# Substitutions in a nanobody against a bacterial DNA methyltransferase

The target is methylated-DNA--protein-cysteine methyltransferase from a Magnetococcales bacterium.

Target sequence: MPLLKTKSGEISYQVKAGALTRLTWGNEYAKNCEDVNVSLELKNYFAGTLKKFNSKVEPEGTIFQKKVWQALLDIPYGTLVTYKDIAKKVNSHPRAVGGAVGKNPIPIIIPCHRVVGSNGALTGFSGGNGLPTKEILIQHEQQNINKEK

Starting nanobody, numbered sequentially: QVQLVESGGGLVQAGDSLTLSCAASGRTFSTYVMGWFRQHPGKEREFVASIWPITGSTYYADSVKGRFTISRDDVKNMVYLQMNSLKPEDTAVYYCAATGYRNLPGNPENADYWGQGTQVTVSS

Backbone model:
């Protein structure tokens, strides 16, 4: 099953034509076909040993949303950037970027948890239990940034 | 912005307990990972403990795990370090620190704000 218990909560994911399209907290996709490589990468991410996903993503969205989500994929593990930083990279402004970040259909793998407000505030997170889940992901990466293998 | 004032340091005997306090700035307190660092004579500051503002998750250096407890009081905007079973090796200046989410809270170079420090001396 494409369903994993993690420290951030139970997650399920959807793969279509060899690419991730959805990831959510809960068992919504538990009856879908498992991709053993995606499941292994998620397991290793939460074990603290995987720093970069090689699983392919194909999120559905507008051209602007996809541009923002691609910029998120470039944020290194264990680091954080601001909405302003992303806005500069995609030639937009923080409010529009915040909208796109909040609509990310594949959290964790598209690392929207790595984006914070300019004052350091987490501001929002639509996955799991909201801000507590975002903090768990940030904390997980920071704790494991020097863990190899 | 954020002001941090430590208190509670002093001279104690090995095996004793001591509680350090850190008074933090009001409402901006809730946007920082709060932590304690210590500096032994002639050494760099080293991580002791941290507490995260939303989940309340705590982390400890291996050298203090099981003996020290970090906590926070959101009503009073205080951070505490309860130090039990103190050893002479715990002798250091202890600093309260505030680290924004943008940086790793265990690295002293990443802290945004520091207190002035409080001396803890543990005699054998």
């Amino acid at each position: 099953m494409p369903l994993l218990k993690t420290k951030s909560g139970e997650i399920s994911y959807q793969v279509k034509a060899g690419a991730l399209t959805r990831l959510t907290w809960g068992n919504e996709y538990a009856k879908n076909c498992e991709d053993v490589n995606v499941s292994l990468e998620l397991k290793n991410y939460f074990a603290g040993t995987l720093k970069k996903f090689n699983s392919k993503v194909e999120p559905e969205g507008t051209i602007f949303q996809k541009k923002v989500w691609q910029a998120l994929l470039d944020i290194p593990y264990g680091t954080l950037v601001t909405y302003k930083d992303i806005a500069k990279k995609v030639n937009s402004h923080p409010r529009a970027v915040g909208g796109a970040v909040g609509k990310n259909p594949i959290p964790i793998i598209i690392p929207c948890h790595r984006v914070v407000g300019s004052n350091g505030a987490l501001t929002g997170f639509s996955g799991g239990n909201g801000l507590p889940t975002k903090e768990i992901l940030i904390q997980h990466e920071q704790q494991n940034i020097n863990k190899e293998k | 912005q954020v002001q941090l004032v430590e208190s509670g340091g002093g001279l104690v005997q090995a095996g004793d307990s001591l509680t350090l306090s850190c008074a933090a700035s009001g409402r901006t307190f809730s946007t920082y990972v709060m932590g304690w660092f210590r500096q032994h004579p002639g050494k760099e500051r080293e991580f002791v403990a941290s507490i995260w503002p939303i989940t309340g998750s705590t982390y400890y250096a291996d050298s203090v795990k099981g003996r020290f407890t970090i906590s926070r009081d959101d009503v009073k905007n205080m951070v505490y370090l309860q130090m039990n079973s103190l050893k002479p090796e715990d002798t250091a200046v202890y600093y309260c620190a505030a680290t924004g989410y943008r940086n790793l809270p265990g690295n002293p170079e990443n802290a945004d704000y520091w207190g002035q420090g409080t001396q803890v001396t543990v005699s054998s």

All structures and binding outcomes here are computational predictions, not measurements.

## 1. Gly106Leu

Predicted binding under Gly106Leu is greatly improved. Neither residue keeps in contact with the target, so the effect is probably indirect: leucine may restrict a CDR3 loop that glycine leaves flexible. The binder's Arg102 trades a salt bridge with target Asp85 for a hydrogen bond to the target's Ser118 backbone, while its Tyr101 loses a backbone hydrogen bond to target Gln142 and its Leu104 leaves target Ile145. This variant becomes the parent.

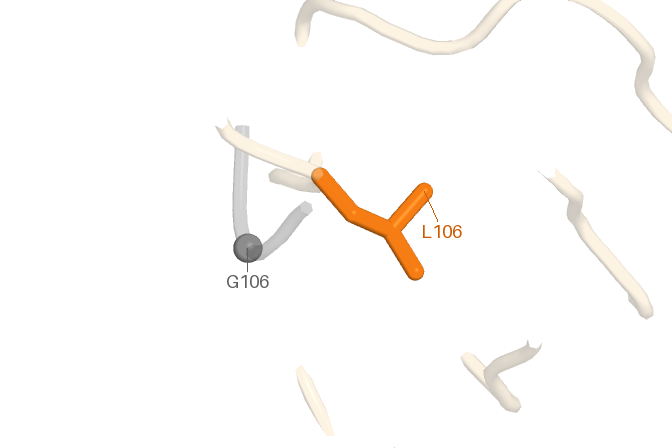
Gly106Leu, with no target residue near enough to draw; close-ups show old side chains in gray, new ones in orange and target residues in blue. In every panel, a dashed line is a polar contact in that particular model; the discussion ignores those that don't recur across predictions.

## 2. Thr55Ser and Gly56Asn

Once Thr55Ser and Gly56Asn enter CDR2, the nanobody is predicted to be a much weaker binder, with no reliable bound arrangement. The parent's Thr55 rests against target Pro132 and Glu135 and hydrogen-bonds to Glu135 and Gln139, whereas its Gly56 only grazes Glu135. Serine lacks threonine's methyl group, and asparagine may constrain the backbone, but their effects cannot be separated. The parent stays.

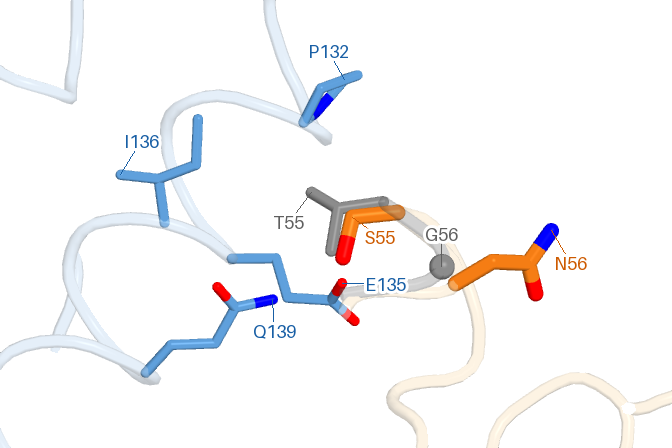
Thr55Ser and Gly56Asn laid onto the parent's pose, near target Pro132, Glu135, Ile136 and Gln139.

## 3. Tyr101Lys

As for Tyr101Lys, the binder ends up binding far worse in the prediction and cannot be placed with confidence. The parent's CDR3 tyrosine lies against target Gly120, Leu122 and Glu135 and hydrogen-bonds to that glutamate. Lysine could in principle pair with the acid, but its flexible chain is probably a poor replacement for a broad ring. Tyr101 is kept.

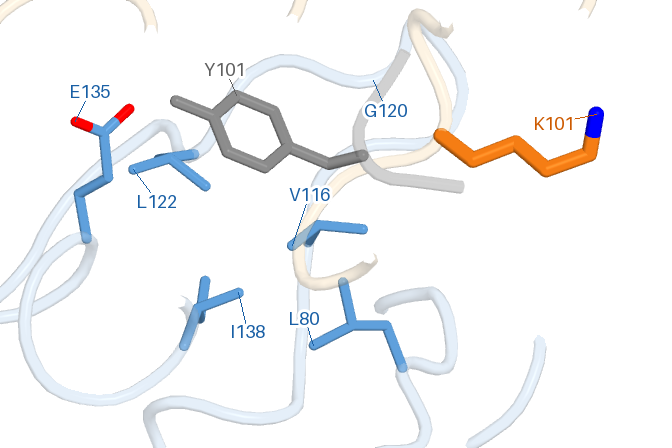
Tyr101Lys laid onto the parent's pose, with target Gly120, Leu122, Glu135 and Ile138.

## 4. Thr31Arg

Computed binding under Thr31Arg is essentially preserved. The CDR1 threonine has no lasting contact with the target, while the longer arginine reaches target Ala121. That small added contact apparently contributes little, and the parent is unchanged.

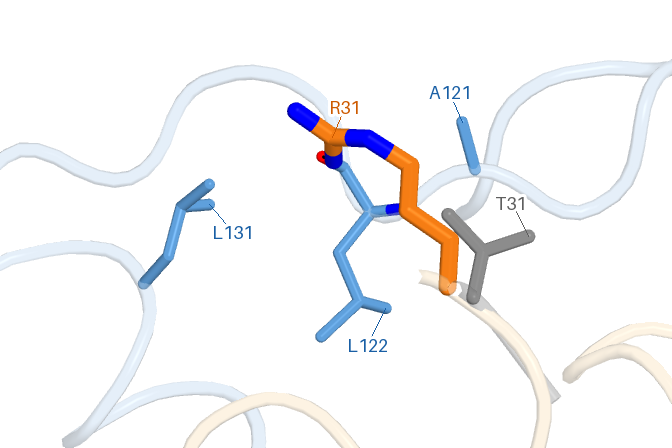
Thr31Arg beside target Ala121, Leu122 and Leu131.

## 5. Thr31Arg and Pro108Gly

With Thr31Arg and Pro108Gly introduced together, the nanobody becomes a tighter binder in the model. Neither position holds a target contact before or after. Since Thr31Arg alone was neutral, the gain points to Pro108Gly, by itself or with the arginine. Removing proline's constraint may let CDR3 settle better, though the contacts do not show this. Both substitutions pass into the new parent.

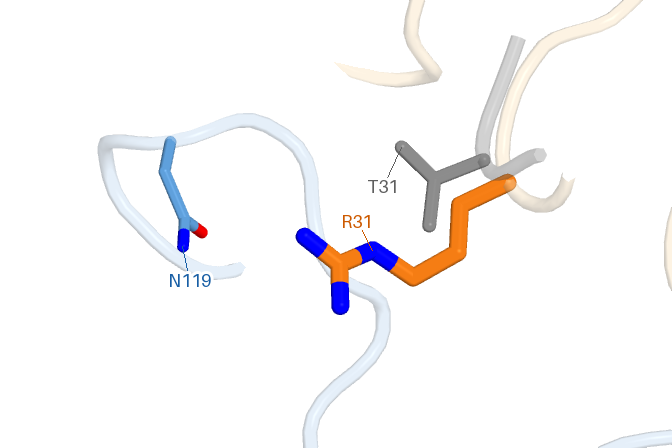
Thr31Arg near target Asn119.

## 6. Pro105Ala

With Pro105Ala, the binder is expected to bind worse. Both residues merely brush target Gln142, but the binder's Trp52 loses its contact with that glutamine. This CDR3 proline may therefore help by shaping the loop, and it is retained.

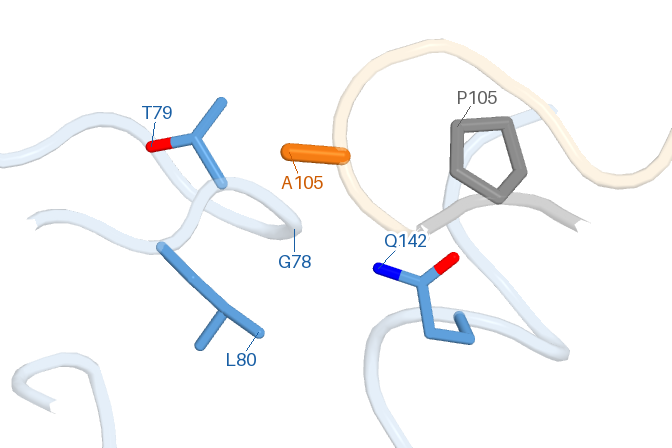
Pro105Ala, with the parent laid onto the new pose, near target Leu80 and Gln142.

## 7. Ile54Leu

Modelled binding under Ile54Leu is impaired. In CDR2, isoleucine fits against target Leu122, Leu131, Pro132 and Glu135. Leucine keeps the contacts with Leu131 and Glu135, including a backbone hydrogen bond to the latter, but loses Leu122 and Pro132. The two side chains are equally large and similarly hydrophobic, so the position of the branch seems to matter. The parent keeps Ile54.

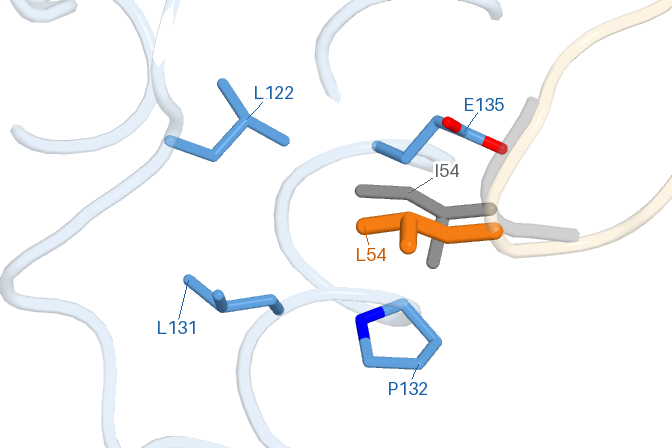
Ile54Leu among target Leu122, Leu131, Pro132 and Glu135.

## 8. Arg102Gly

Once Arg102Gly is introduced, the nanobody is predicted to be a weaker binder. The CDR3 arginine lies along target Thr82 and Ser118 and hydrogen-bonds to the Ser118 backbone; glycine only skims target Gly120. A new backbone-to-backbone hydrogen bond between binder Tyr101 and target Gly120 does not compensate, suggesting that these target loops need a side chain to fill the space between them. The substitution is dropped.

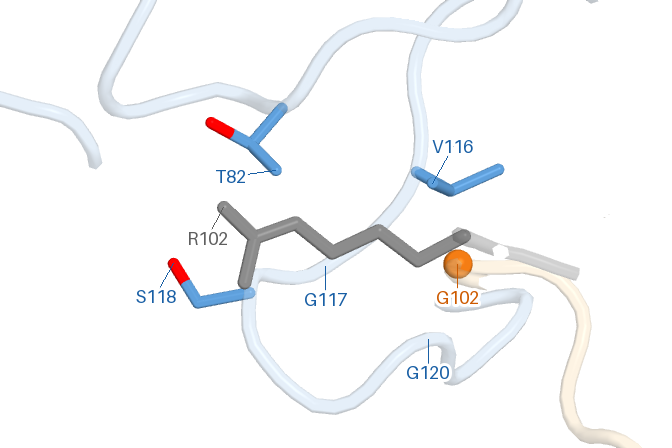
Arg102Gly with target Thr82, Val116, Ser118 and Gly120.

## 9. Arg31Thr and Leu104Met

As for Arg31Thr with Leu104Met, the binder ends up with worse computed binding. Position 31 makes no persistent contact either way. In CDR3, Leu104 touches target Leu80 and Gln142, whereas the unbranched methionine keeps only Leu80. That loss is a plausible cause, although Leu104Met is not tested alone. The parent stands.

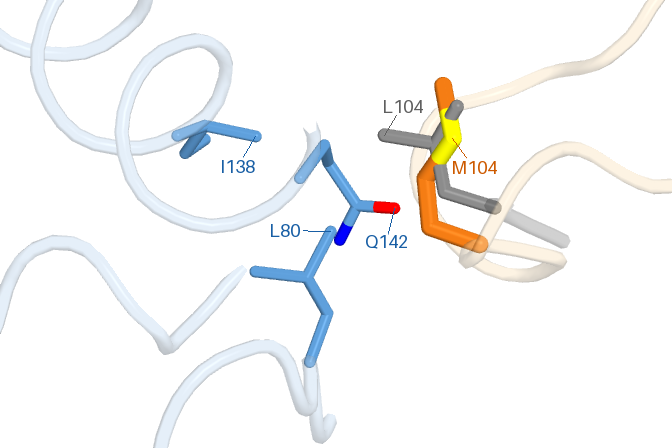
Leu104Met near target Leu80, Ile138 and Gln142.

## 10. Arg102Leu

Predicted binding under Arg102Leu is improved. Leucine gives up arginine's hydrogen bond to the target's Ser118 backbone, but keeps contact with Thr82 and Ser118 and adds target Leu80, Val116 and Gly120. A compact hydrophobic side chain seems to suit this partly nonpolar patch better than a long charged one. Elsewhere, binder Arg31 meets target Ala121, and binder Pro53 meets target Glu135. This variant is the new parent.

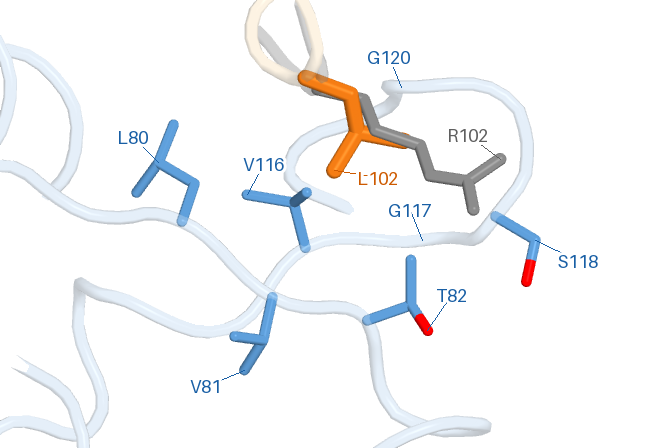
Arg102Leu among target Leu80, Thr82, Val116, Ser118 and Gly120.

## 11. Glu109Arg

Once Glu109Arg is introduced, the modelled nanobody is neither a tighter nor a weaker binder. Neither side chain at this CDR3 position engages the target, which probably explains why reversing the charge matters so little. Glu109 stays.

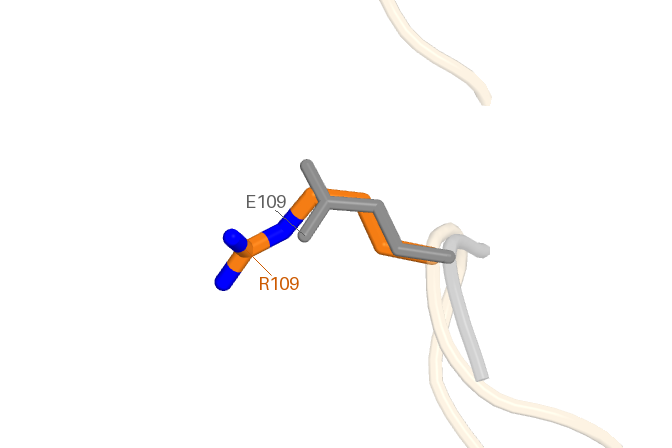
Glu109Arg, with no target residue close enough to show.

## 12. Leu104Phe

With Leu104Phe, the binder is predicted to bind far worse. The parent's leucine contacts target Gln142, and phenylalanine reaches target Leu80 and Ile138 as well. Meanwhile, binder Arg31 moves from target Ala121 to Asn119, and binder Pro53 loses target Glu135. The bulky ring may gain its own contacts by disturbing the wider fit. The parent keeps Leu104.

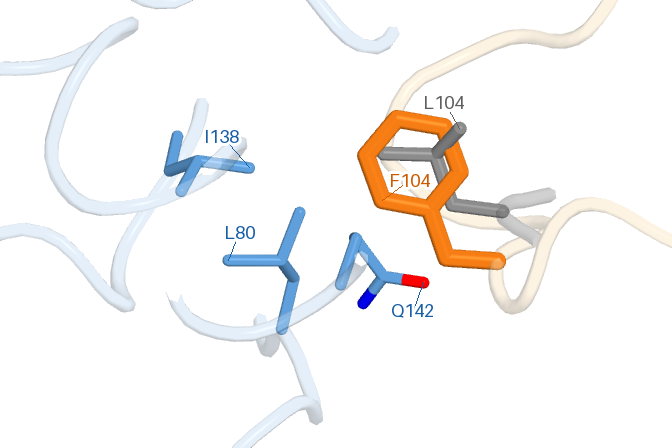
Leu104Phe against target Leu80, Ile138 and Gln142.

## 13. Arg31Asn and Ser57Asn

Expected binding under Arg31Asn and Ser57Asn is roughly preserved. The shorter Asn31 only just reaches target Ala121. In CDR2, Asn57 keeps serine's hydrogen bond to target Gln139 and also leans against that residue, as binder Tyr59 now does. Either small polar side chain appears able to partner the glutamine, though opposing effects could be cancelling. Neither substitution is carried forward.

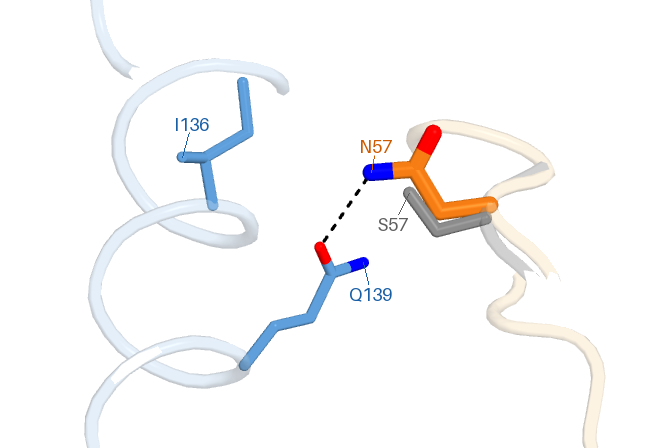
Ser57Asn beside target Ile136 and Gln139.

## 14. Ile54Lys

Once Ile54Lys is introduced, the nanobody becomes a far weaker binder in the prediction, and its position on the target is uncertain. Isoleucine's neighbours are target Leu122, Leu131, Pro132 and Glu135. Despite that nearby acid, lysine would bring a charge into mostly nonpolar surroundings and, like leucine, lacks isoleucine's shape. The parent is retained.

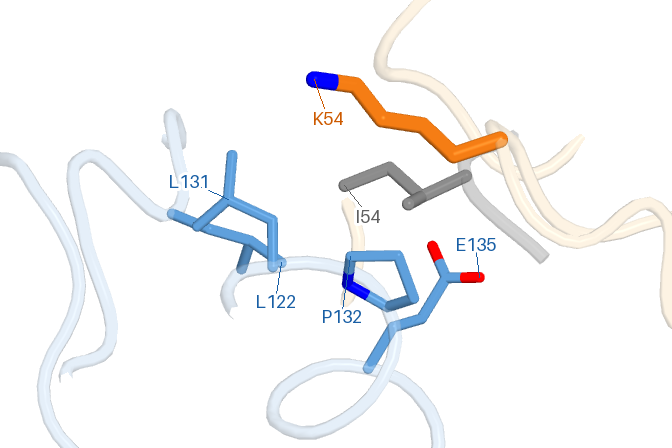
Ile54Lys laid onto the parent's pose, among target Leu122, Leu131, Pro132 and Glu135.

## 15. Gly56Arg and Thr99Val

As for Gly56Arg with Thr99Val, the binder ends up binding better in the model. CDR2 position 56 has only glancing contact with target Glu135 before and after, and CDR3 position 99 remains out of contact. Arginine might add a longer-range attraction to the glutamate, or valine might steady the loop's base, but the contacts neither explain the gain nor assign it. Both substitutions join the parent.

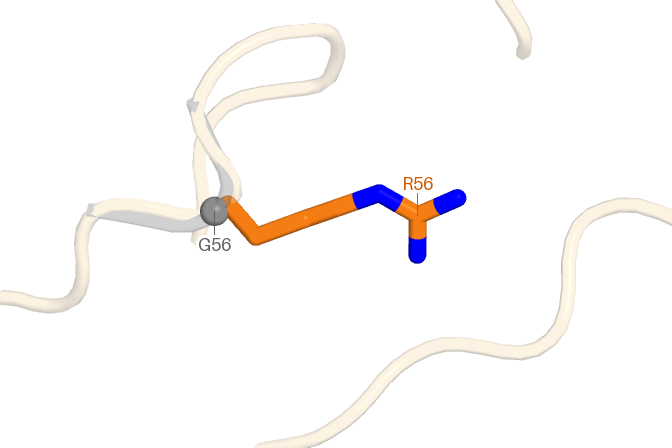
Gly56Arg, with no target residue near enough to be drawn.

## 16. Tyr101Phe and Leu102Arg

Computed binding under Tyr101Phe and Leu102Arg is impaired. Phenylalanine still covers target Leu122 and Ile138 and rests against Glu135, but has no hydroxyl to hydrogen-bond with it. Arg102 regains the hydrogen bond to the target's Ser118 backbone and touches Gly120, yet loses Val116. Reversing the gain of variant 10 could account for the decline, so the hydroxyl's own worth is unresolved. The parent is unchanged.

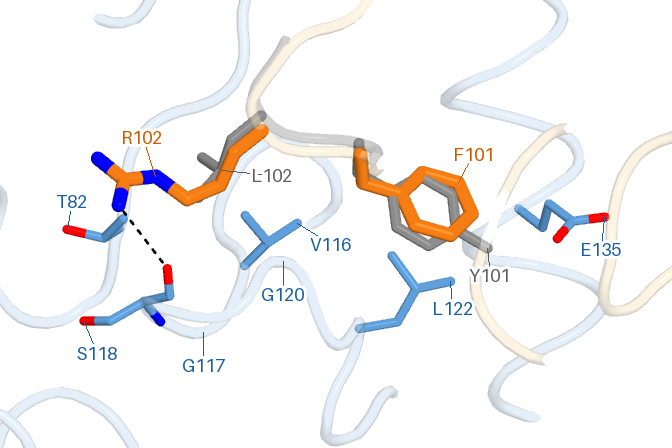
Tyr101Phe and Leu102Arg with target Thr82, Val116, Ser118, Gly120, Leu122 and Glu135.

## 17. Pro53Asn and Leu104Ile

With Pro53Asn and Leu104Ile introduced, the nanobody is expected to be a much weaker binder. In CDR2, proline's nonpolar contact with target Glu135 gives way to a backbone hydrogen bond. Ile104 keeps target Gln142 and adds Leu80, and binder Tyr59 gains a hydrogen bond to target Gln143. These contacts do not explain the drop; lost CDR2 rigidity or awkward branching at position 104 might. Both substitutions are discarded.

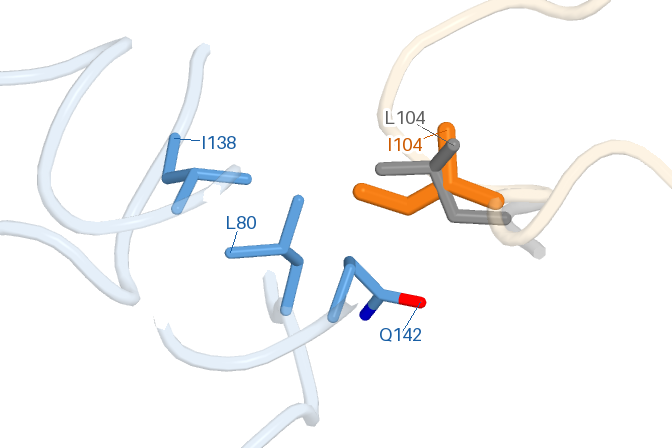
Leu104Ile near target Leu80, Ile138 and Gln142.

## 18. Arg31Thr and Tyr101Arg

As for Arg31Thr with Tyr101Arg, the binder ends up with far worse predicted binding. Thr31 loses target Ala121. Arg101 keeps target Leu122, forms a salt bridge with Glu135 and hydrogen-bonds to the Gly120 backbone, which belongs to a target residue that binder Leu102 now also touches. However, it loses target Ile138. Given the lysine result in variant 3, the missing ring is the likelier cause, although this pair does not isolate it. The parent stays.

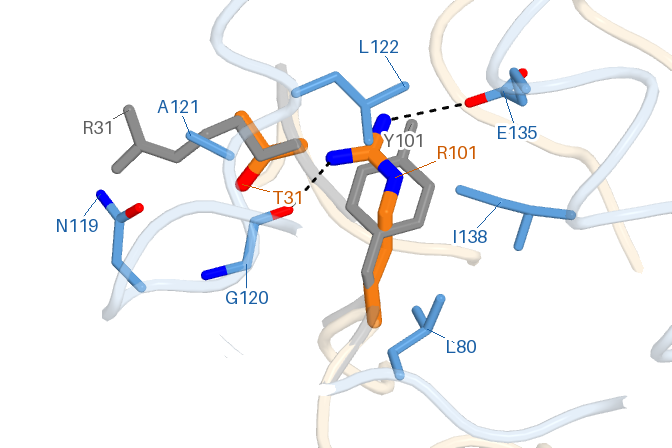
Tyr101Arg and Arg31Thr with target Gly120, Ala121, Leu122, Glu135 and Ile138.

## What the target wants from a binder

The best design is variant 15, carrying Thr31Arg, Gly56Arg, Thr99Val, Arg102Leu, Gly106Leu and Pro108Gly. It has a confidently modelled interface and is predicted to bind far better than the starting nanobody.

Final sequence: QVQLVESGGGLVQAGDSLTLSCAASGRTFSRYVMGWFRQHPGKEREFVASIWPITRSTYYADSVKGRFTISRDDVKNMVYLQMNSLKPEDTAVYYCAAVGYLNLPLNGENADYWGQGTQVTVSS

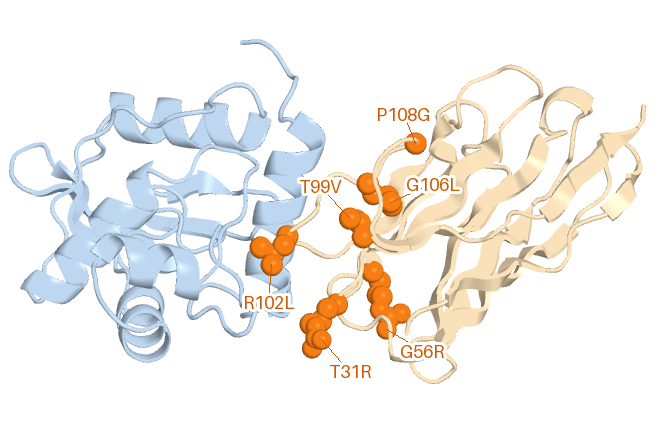
The final complex, with the target in pale blue, the binder in pale orange and side chains that differ from the start as orange spheres.

The predictions favor a binder that covers the target's helical stretch from Leu131 to Gln143, centred on Glu135, along with the neighbouring loops. In CDR2, they favor isoleucine at 54 against target Leu122, Leu131 and Pro132. Binder Thr55 hydrogen-bonds to target Glu135 and Gln139, and a small polar residue at 57 also partners Gln139. Binder Trp52 and Tyr59, never varied, supply aromatic surface along the helix.

In CDR3, the predictions favor tyrosine at 101, with its ring on target Leu122 and Ile138 and its hydroxyl available to Glu135. Leucine is preferred at 102, against target Thr82, Val116 and Ser118, and at 104, beside target Gln142. Loop shape also seems to count, with Pro105, Leu106 and Gly108 favored in the binder despite little or no target contact. Binder positions 31 and 109 appear tolerant.

The predictions argue against leucine or lysine at binder position 54, a positive charge in place of the ring at 101, glycine at 102 and a bulky ring at 104. Changes to Pro53 or Thr55 call for caution, though each is tested only in a pair. Extra contacts, even a salt bridge, do not by themselves mean better predicted binding.